Scientist: The target is the NTF2 fold immunity protein from Gimesia: MNSQNKIEEAKHCLIDFFGKMYEWESAVIEMEERADNDEITEDEIQQYLKQAKADLELIFEEFCEVGKTAKRLRDEGLAFSIPPEYDLEENPIESILEKNNKVIIETKPASGLGFCYRYELINTDNGWKIRDNRKHATLTPDAKWSSDLL

The starting minibinder is: MKKLEKGYLILELPGVVDGKNLIIIIHLFHNRIIEVEYKLDGKPIEPSDPSRSSYLEGETKPINSDEPDTRYDVEVIIDPEKGEHEVKIKKFL

Co-folded model of the target and the binder:
């Protein structure tokens, strides 16, 4: 498989991951709005949260390296971003670097203010997987990439 | 059971502005940011660079009775030249 095919496959993987996460976050936000408006019962909220956890586990299994997601979900639980994080229009891809069996994809905020993200994808027997993700805030003079919570 | 209510998140940053305490108050309505206030030693200030850092972070709790134990991780990024800010919140369920 040549470098162009690797880059395109890894890029497609990340775009699909963003799409699934954006849908997941949007659904959680919608459920919370319905709960705030008394449109769903407490039992319906609890059932929804169980389903949201299962859905997120499936997303992480499909797109992320094995083992990372179980620890993350066990240690931190479910969370979503305000505003939603996984929006490629707000966080467009800035650069892609292929090196050996890795593809590094970096994003920047469209507005120029926010976080730059870095995603490391590896090619495995089960397809491309996100192995590591990092961020740094814009406008910090000595910013270093730090761990990011998926 | 959650109730419809306007909420506040408070990020307290002691001593970050020449020994003065910076407080950032984030107003939420239905998980949307509707206003951000800055206070320095209790006095309201403009949002343009109220600290020596363009990046501020911390854990905070809402000040309303509907979600007293909800965890929020809050990050604030300030562009001192434009007087703009960006607030990023991660809400834990």
């Amino acid at each position: 498989m040549n470098s162009q095919n690797k880059i395109e496959e890894a890029k497609h993987c990340l775009i699909d991951f963003f799409g699934k996460m954006y849908e997941w976050e949007s659904a959680v936000i919608e459920m919370e709005e319905r709960a705030d408006n008394d449109e769903i019962t407490e039992d319906e909220i609890q059932q929804y949260l169980k389903q949201a956890k299962a859905d997120l586990e499936l997303i992480f299994e499909e797109f992320c390296e094995v083992g990372k997601t179980a620890k993350r979900l066990r240690d931190e639980g479910l969370a979503f971003s305000i505003p939603p994080e996984y929006d490629l229009e707000e966080n467009p891809i800035e650069s892609i670097l292929e090196k050996n069996n890795k593809v590094i994809i970096e994003t920047k905020p469209a507005s120029g203010l926010g976080f730059c993200y870095r995603y490391e994808l590896i090619n495995t027997d089960n397809g491309w997987k996100i192995r590591d993700n990092r961020k740094h805030a814009t406008l910090t003079p000595d910013a270093k990439w730090s761990s990011d919570l998926l | 059971m959650k109730k419809l209510e306007k909420g506040y998140l408070i990020l307290e940053l002691p001593g970050v502005v020449d020994g003065k305490n910076l407080i950032i108050i984030i107003h939420l309505f239905h998980n949307r940011i509707i206003e951000v206030e800055y206070k320095l030693d209790g006095k309201p200030i403009e949002p343009s660079d109220p600290s020596r850092s363009s990046y501020l972070e911390g854990e905070t709790k809402p000040i309303n009775s509907d979600e007293p134990d909800t965890r929020y991780d809050v990050e604030v990024i300030i562009d001192p030249e434009k007087g703009e800010h960006e607030v990023k919140i991660k809400k834990f369920l």

Colleague: All structures and outcomes here are computed predictions, not measurements.

Scientist: The first trial makes binder mutations E75D and H85Q. E75 touches target F115 and salt-bridges to K135, while H85 grazes L113.

Colleague: The pair is predicted to be harmless, without improving on the start, which stays the incumbent. The shorter acid keeps both contacts, so either length seems to serve.

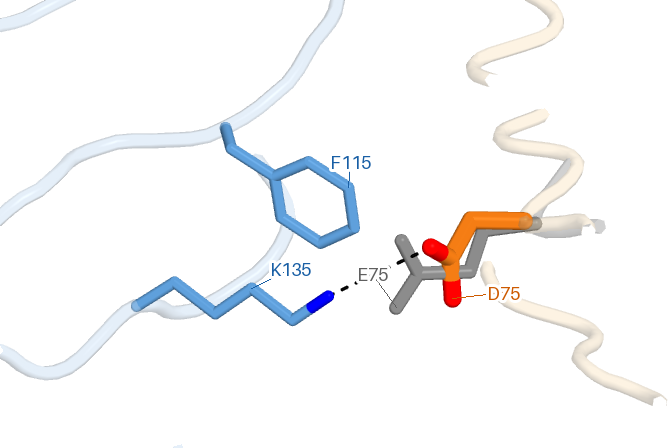
E75D beside target F115 and K135, with the old side chain gray, the new orange and the target's residues blue. Dashes in these pictures mark polar contacts in a single prediction; a bond that most other predictions lack is treated as absent in the text.

Scientist: What about Y38F and S53P? Neither original residue steadily touches the target.

Colleague: The predicted effect is positive, making this the incumbent. P53 rests against target L139, plausibly a good match for its nonpolar ring, and binder K6 gains a salt bridge to target D38. F38 makes no steady contact, and neither mutation can be credited alone.

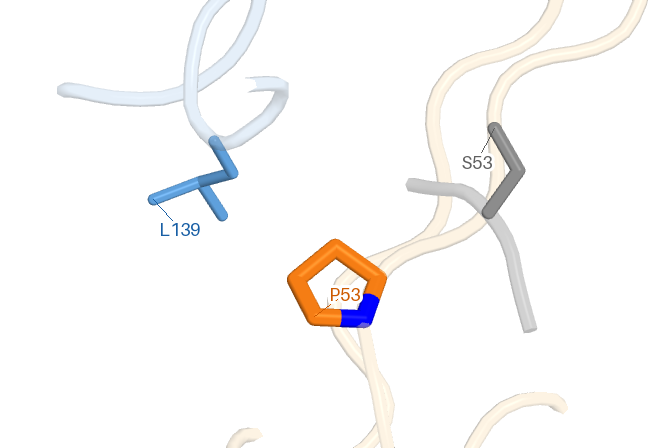
S53P near target L139, with the old binder overlaid on the new pose.

Scientist: Next come N31D and E84K. N31 hydrogen-bonds to target E32 and touches F80 and I82; E84 brushes L113.

Colleague: They are expected to hurt. D31 puts a negative charge beside target E32, a likely source of repulsion, and the binder's K6 salt bridge disappears.

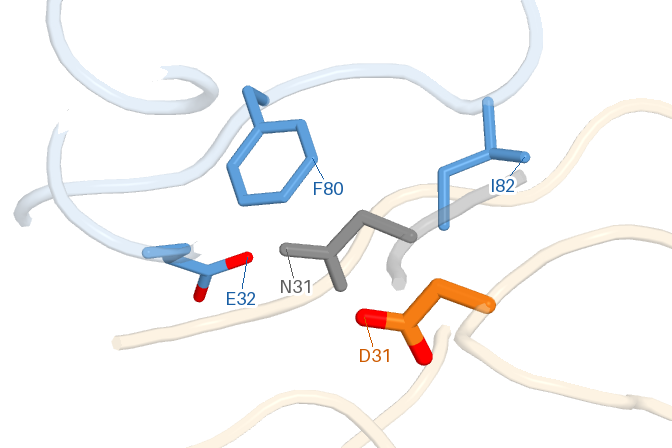
N31D with target E32, F80 and I82.

Scientist: And I89R with L93F? Both original residues make backbone hydrogen bonds to the target, I89 lying against I82, and L93 among L49, L78 and F80.

Colleague: That is predicted to be very harmful, leaving no reliable model of the complex. Burying a charge or crowding in a larger ring could each disrupt the strand pairing.

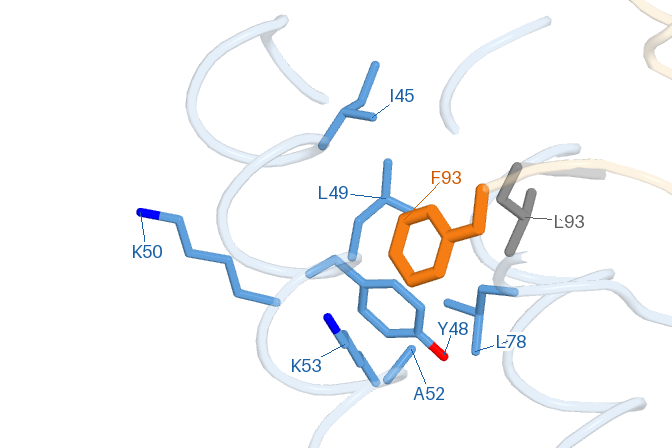
L93F overlaid on the earlier pose, near target L49, A52 and L78.

Scientist: Take R32K and K90H. R32 skims target I82; K90 salt-bridges to E85 and hydrogen-bonds to S81 and the L149 backbone.

Colleague: The predicted effect is neutral, so the incumbent stays. Histidine hydrogen-bonds to target S81 and E85, perhaps replacing the salt bridge adequately. K32 remains peripheral.

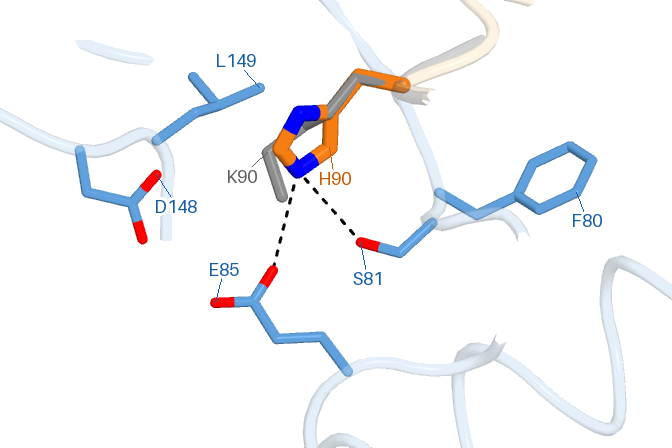
K90H with target S81, E85 and L149.

Scientist: Suppose K90 gives up its charge for the opposite one, K90E, alongside H85D at the fringe of target L113.

Colleague: This is predicted to be harmless, though no gain. E90 finds another partner, target R72, and touches A79, which may offset its lost contacts.

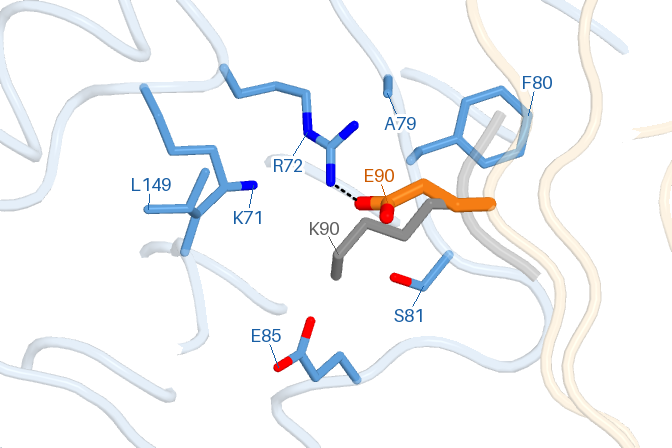
K90E among target R72, A79, S81 and E85.

Scientist: Now P53H and K91M. P53 touches target L139; K91 salt-bridges to E32 and meets F80 through both packing and a backbone hydrogen bond.

Colleague: The predicted effect is negative. Methionine keeps the target F80 contacts but cannot form the salt bridge, and H53 loses L139. Either loss could matter.

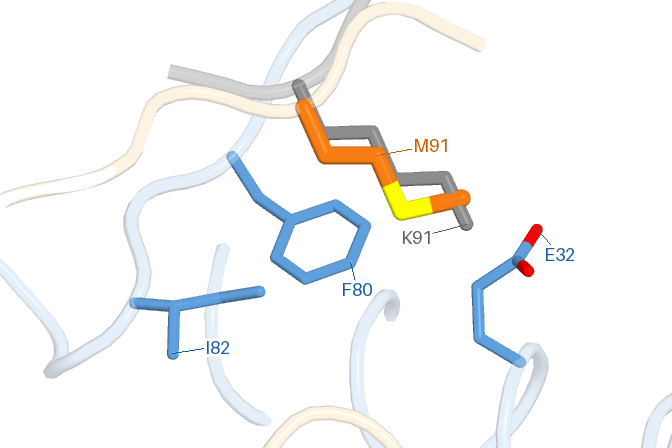
K91M beside target E32, F80 and I82.

Scientist: How about E84I, where the glutamate hardly reaches target L113, and K91I, replacing the lysine paired with target E32?

Colleague: Expect them to hurt badly: the model no longer places the binder with confidence. Losing the lysine's charge is a possible cause, though the mutations aren't separated.

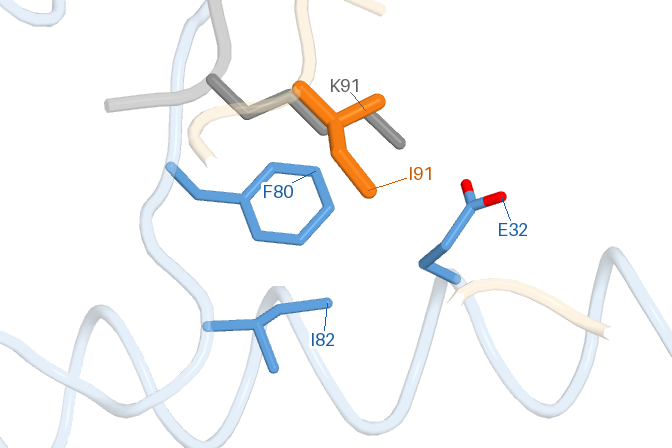
K91I with target E32, F80 and I82.

Scientist: Then N31T and I77Q. N31 hydrogen-bonds to target E32, and I77 covers L113, G114, F115 and A137.

Colleague: No real change is expected, and the incumbent holds. T31 still touches target E32 and F80. Q77 loses F115 but hydrogen-bonds to T138 and the backbone of G114, T138 and L139, so polar bonds apparently can compensate here.

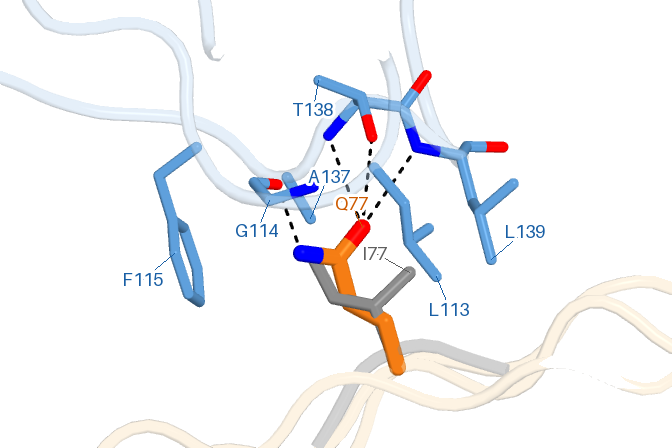
I77Q among target L113, G114, F115, A137, T138 and L139.

Scientist: What if K91I, removing the bridge to target E32, comes with D79E? D79 sits against target L113 and L139.

Colleague: The predicted effect is strongly negative, with no dependable binding arrangement. Two such results share K91I, which makes it the likelier culprit.

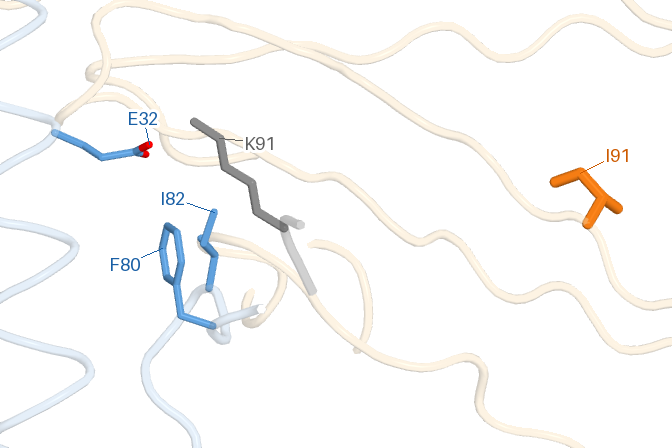
K91I superimposed on the earlier pose, by target E32, F80 and I82.

Scientist: Consider N31L and D79L, replacing the hydrogen-bond partner of target E32 and the acid on target L113 and L139.

Colleague: They are predicted to be harmful. L31 packs but cannot make that hydrogen bond, L79 keeps only target L139, and binder K6 and H30 lose polar contacts. Since threonine also lacked the bond at 31, its loss is probably not the whole explanation.

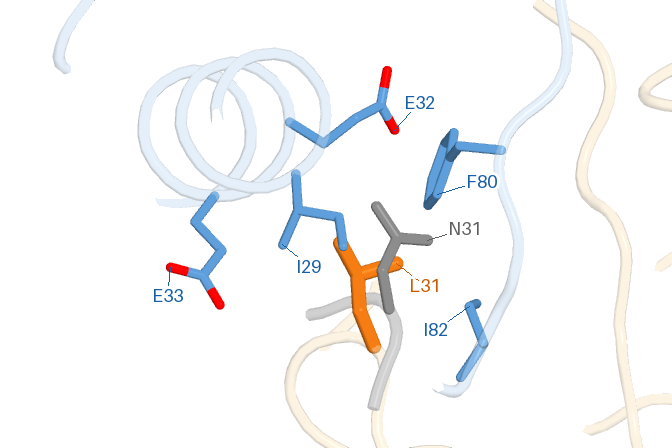
N31L near target E32, F80 and I82.

Scientist: And Y55E with R71E? Y55 lies on target F115 and A137, and R71 salt-bridges to E76.

Colleague: They are predicted to be harmless, with the incumbent unchanged. E55 only grazes its neighbors and E71 has no steady partner, suggesting both original interactions are dispensable here.

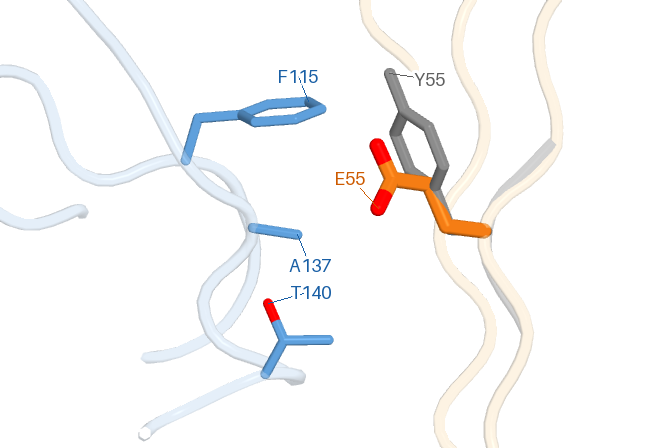
Y55E with target F115, A137 and T140.

Scientist: Next is D79E, at target L113 and L139, with K91D, at the salt bridge to target E32.

Colleague: These are expected to hurt severely, and no trustworthy complex emerges. Aspartate would face the target's glutamate with a like charge. Every trial replacing K91 has fared worse, though always with a second mutation.

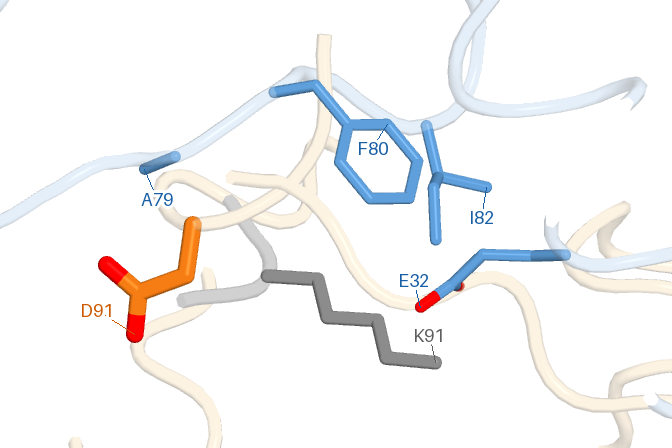
K91D overlaid on the earlier pose, near target E32, F80 and I82.

Scientist: What about L9V and E86A? L9 has no steady target contact, and E86 leans on target L113.

Colleague: The pair is predicted to be helpful and becomes the incumbent. A86 still touches target L113, perhaps suiting that nonpolar surface better than an acid. V9 stays off the interface, while binder L28 gains contact with target I82. The credit could lie with either mutation.

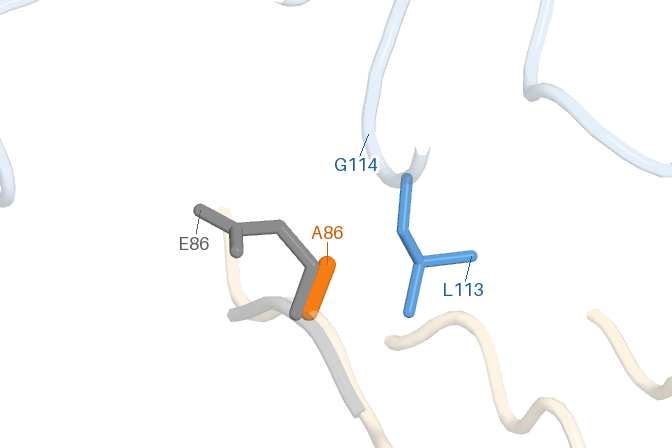
E86A beside target L113 and G114.

Scientist: Now E5P and P53S. E5 has no steady partner, and P53 rests on target L139.

Colleague: The predicted effect is neutral, so neither is kept. Serine touches target L139 and hydrogen-bonds to its backbone, so proline doesn't appear essential there.

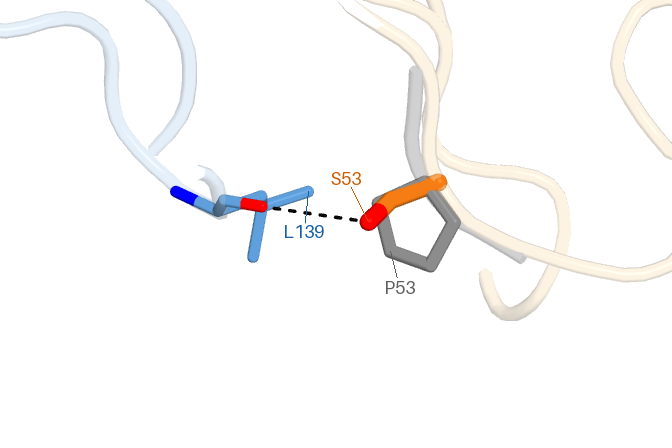
P53S next to target L139.

Scientist: And Y55K with I77L? Y55 contacts target F115, A137 and T140; I77 contacts L113, G114, F115 and A137.

Colleague: A large negative effect is predicted. K55 loses target F115, L77 loses L113, and binder K6 and L28 lose their contacts. Glutamate at 55 was tolerated, so losing the ring seems insufficient. Positive charge, leucine's shape or weakening both sites together may be responsible.

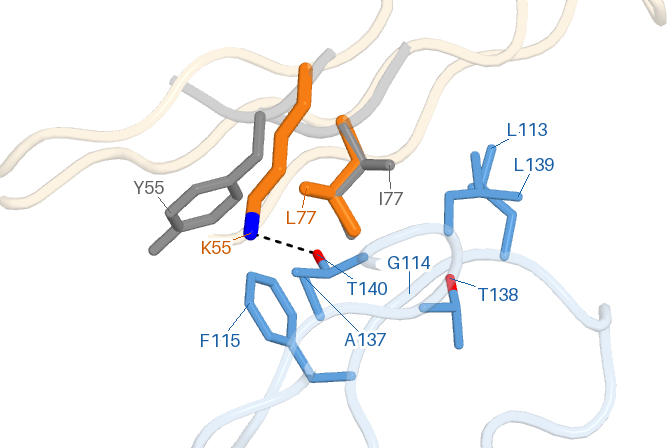
I77L and Y55K among target L113, G114, F115, A137 and T140.

Scientist: Which design comes out best?

Colleague: The one carrying L9V, Y38F, S53P and E86A. It is predicted to be far better than the start, with a confidently modelled interface: MKKLEKGYVILELPGVVDGKNLIIIIHLFHNRIIEVEFKLDGKPIEPSDPSRPSYLEGETKPINSDEPDTRYDVEVIIDPEKGEHAVKIKKFL

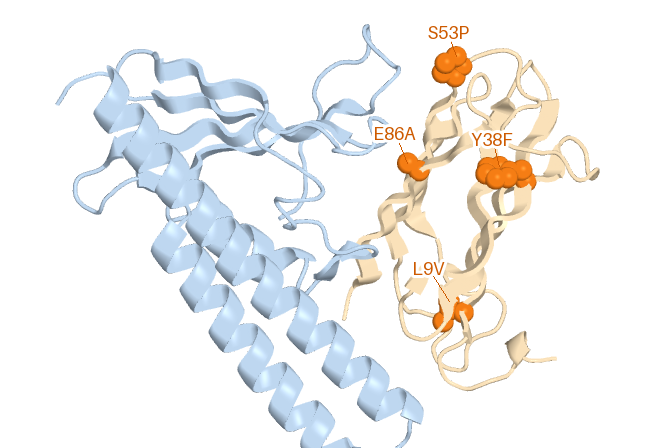
The final complex, target pale blue and binder pale orange, with side chains that differ from the start as orange spheres.

Scientist: So what does this target want from a binder?

Colleague: The predictions favor a binder strand, residues 89 to 93, pairing its backbone with target L78, F80 and I82. They favor keeping hydrophobic I89 and L93, with lysine at 91 facing target E32. Nearby, binder position 31 accepts a small, neutral polar side chain.

At the target patch around L113, F115 and L139, they favor isoleucine or glutamine at binder 77, proline or serine at 53, and possibly alanine at 86. Either acid serves at 75, opposite target K135, while binder positions 71 and 90 tolerate even charge reversal.

With the caveat that mutations came in pairs, the predictions argue against acids facing target E32, replacing K91, leucine at both 31 and 79, and the combinations I89R with L93F and Y55K with I77L.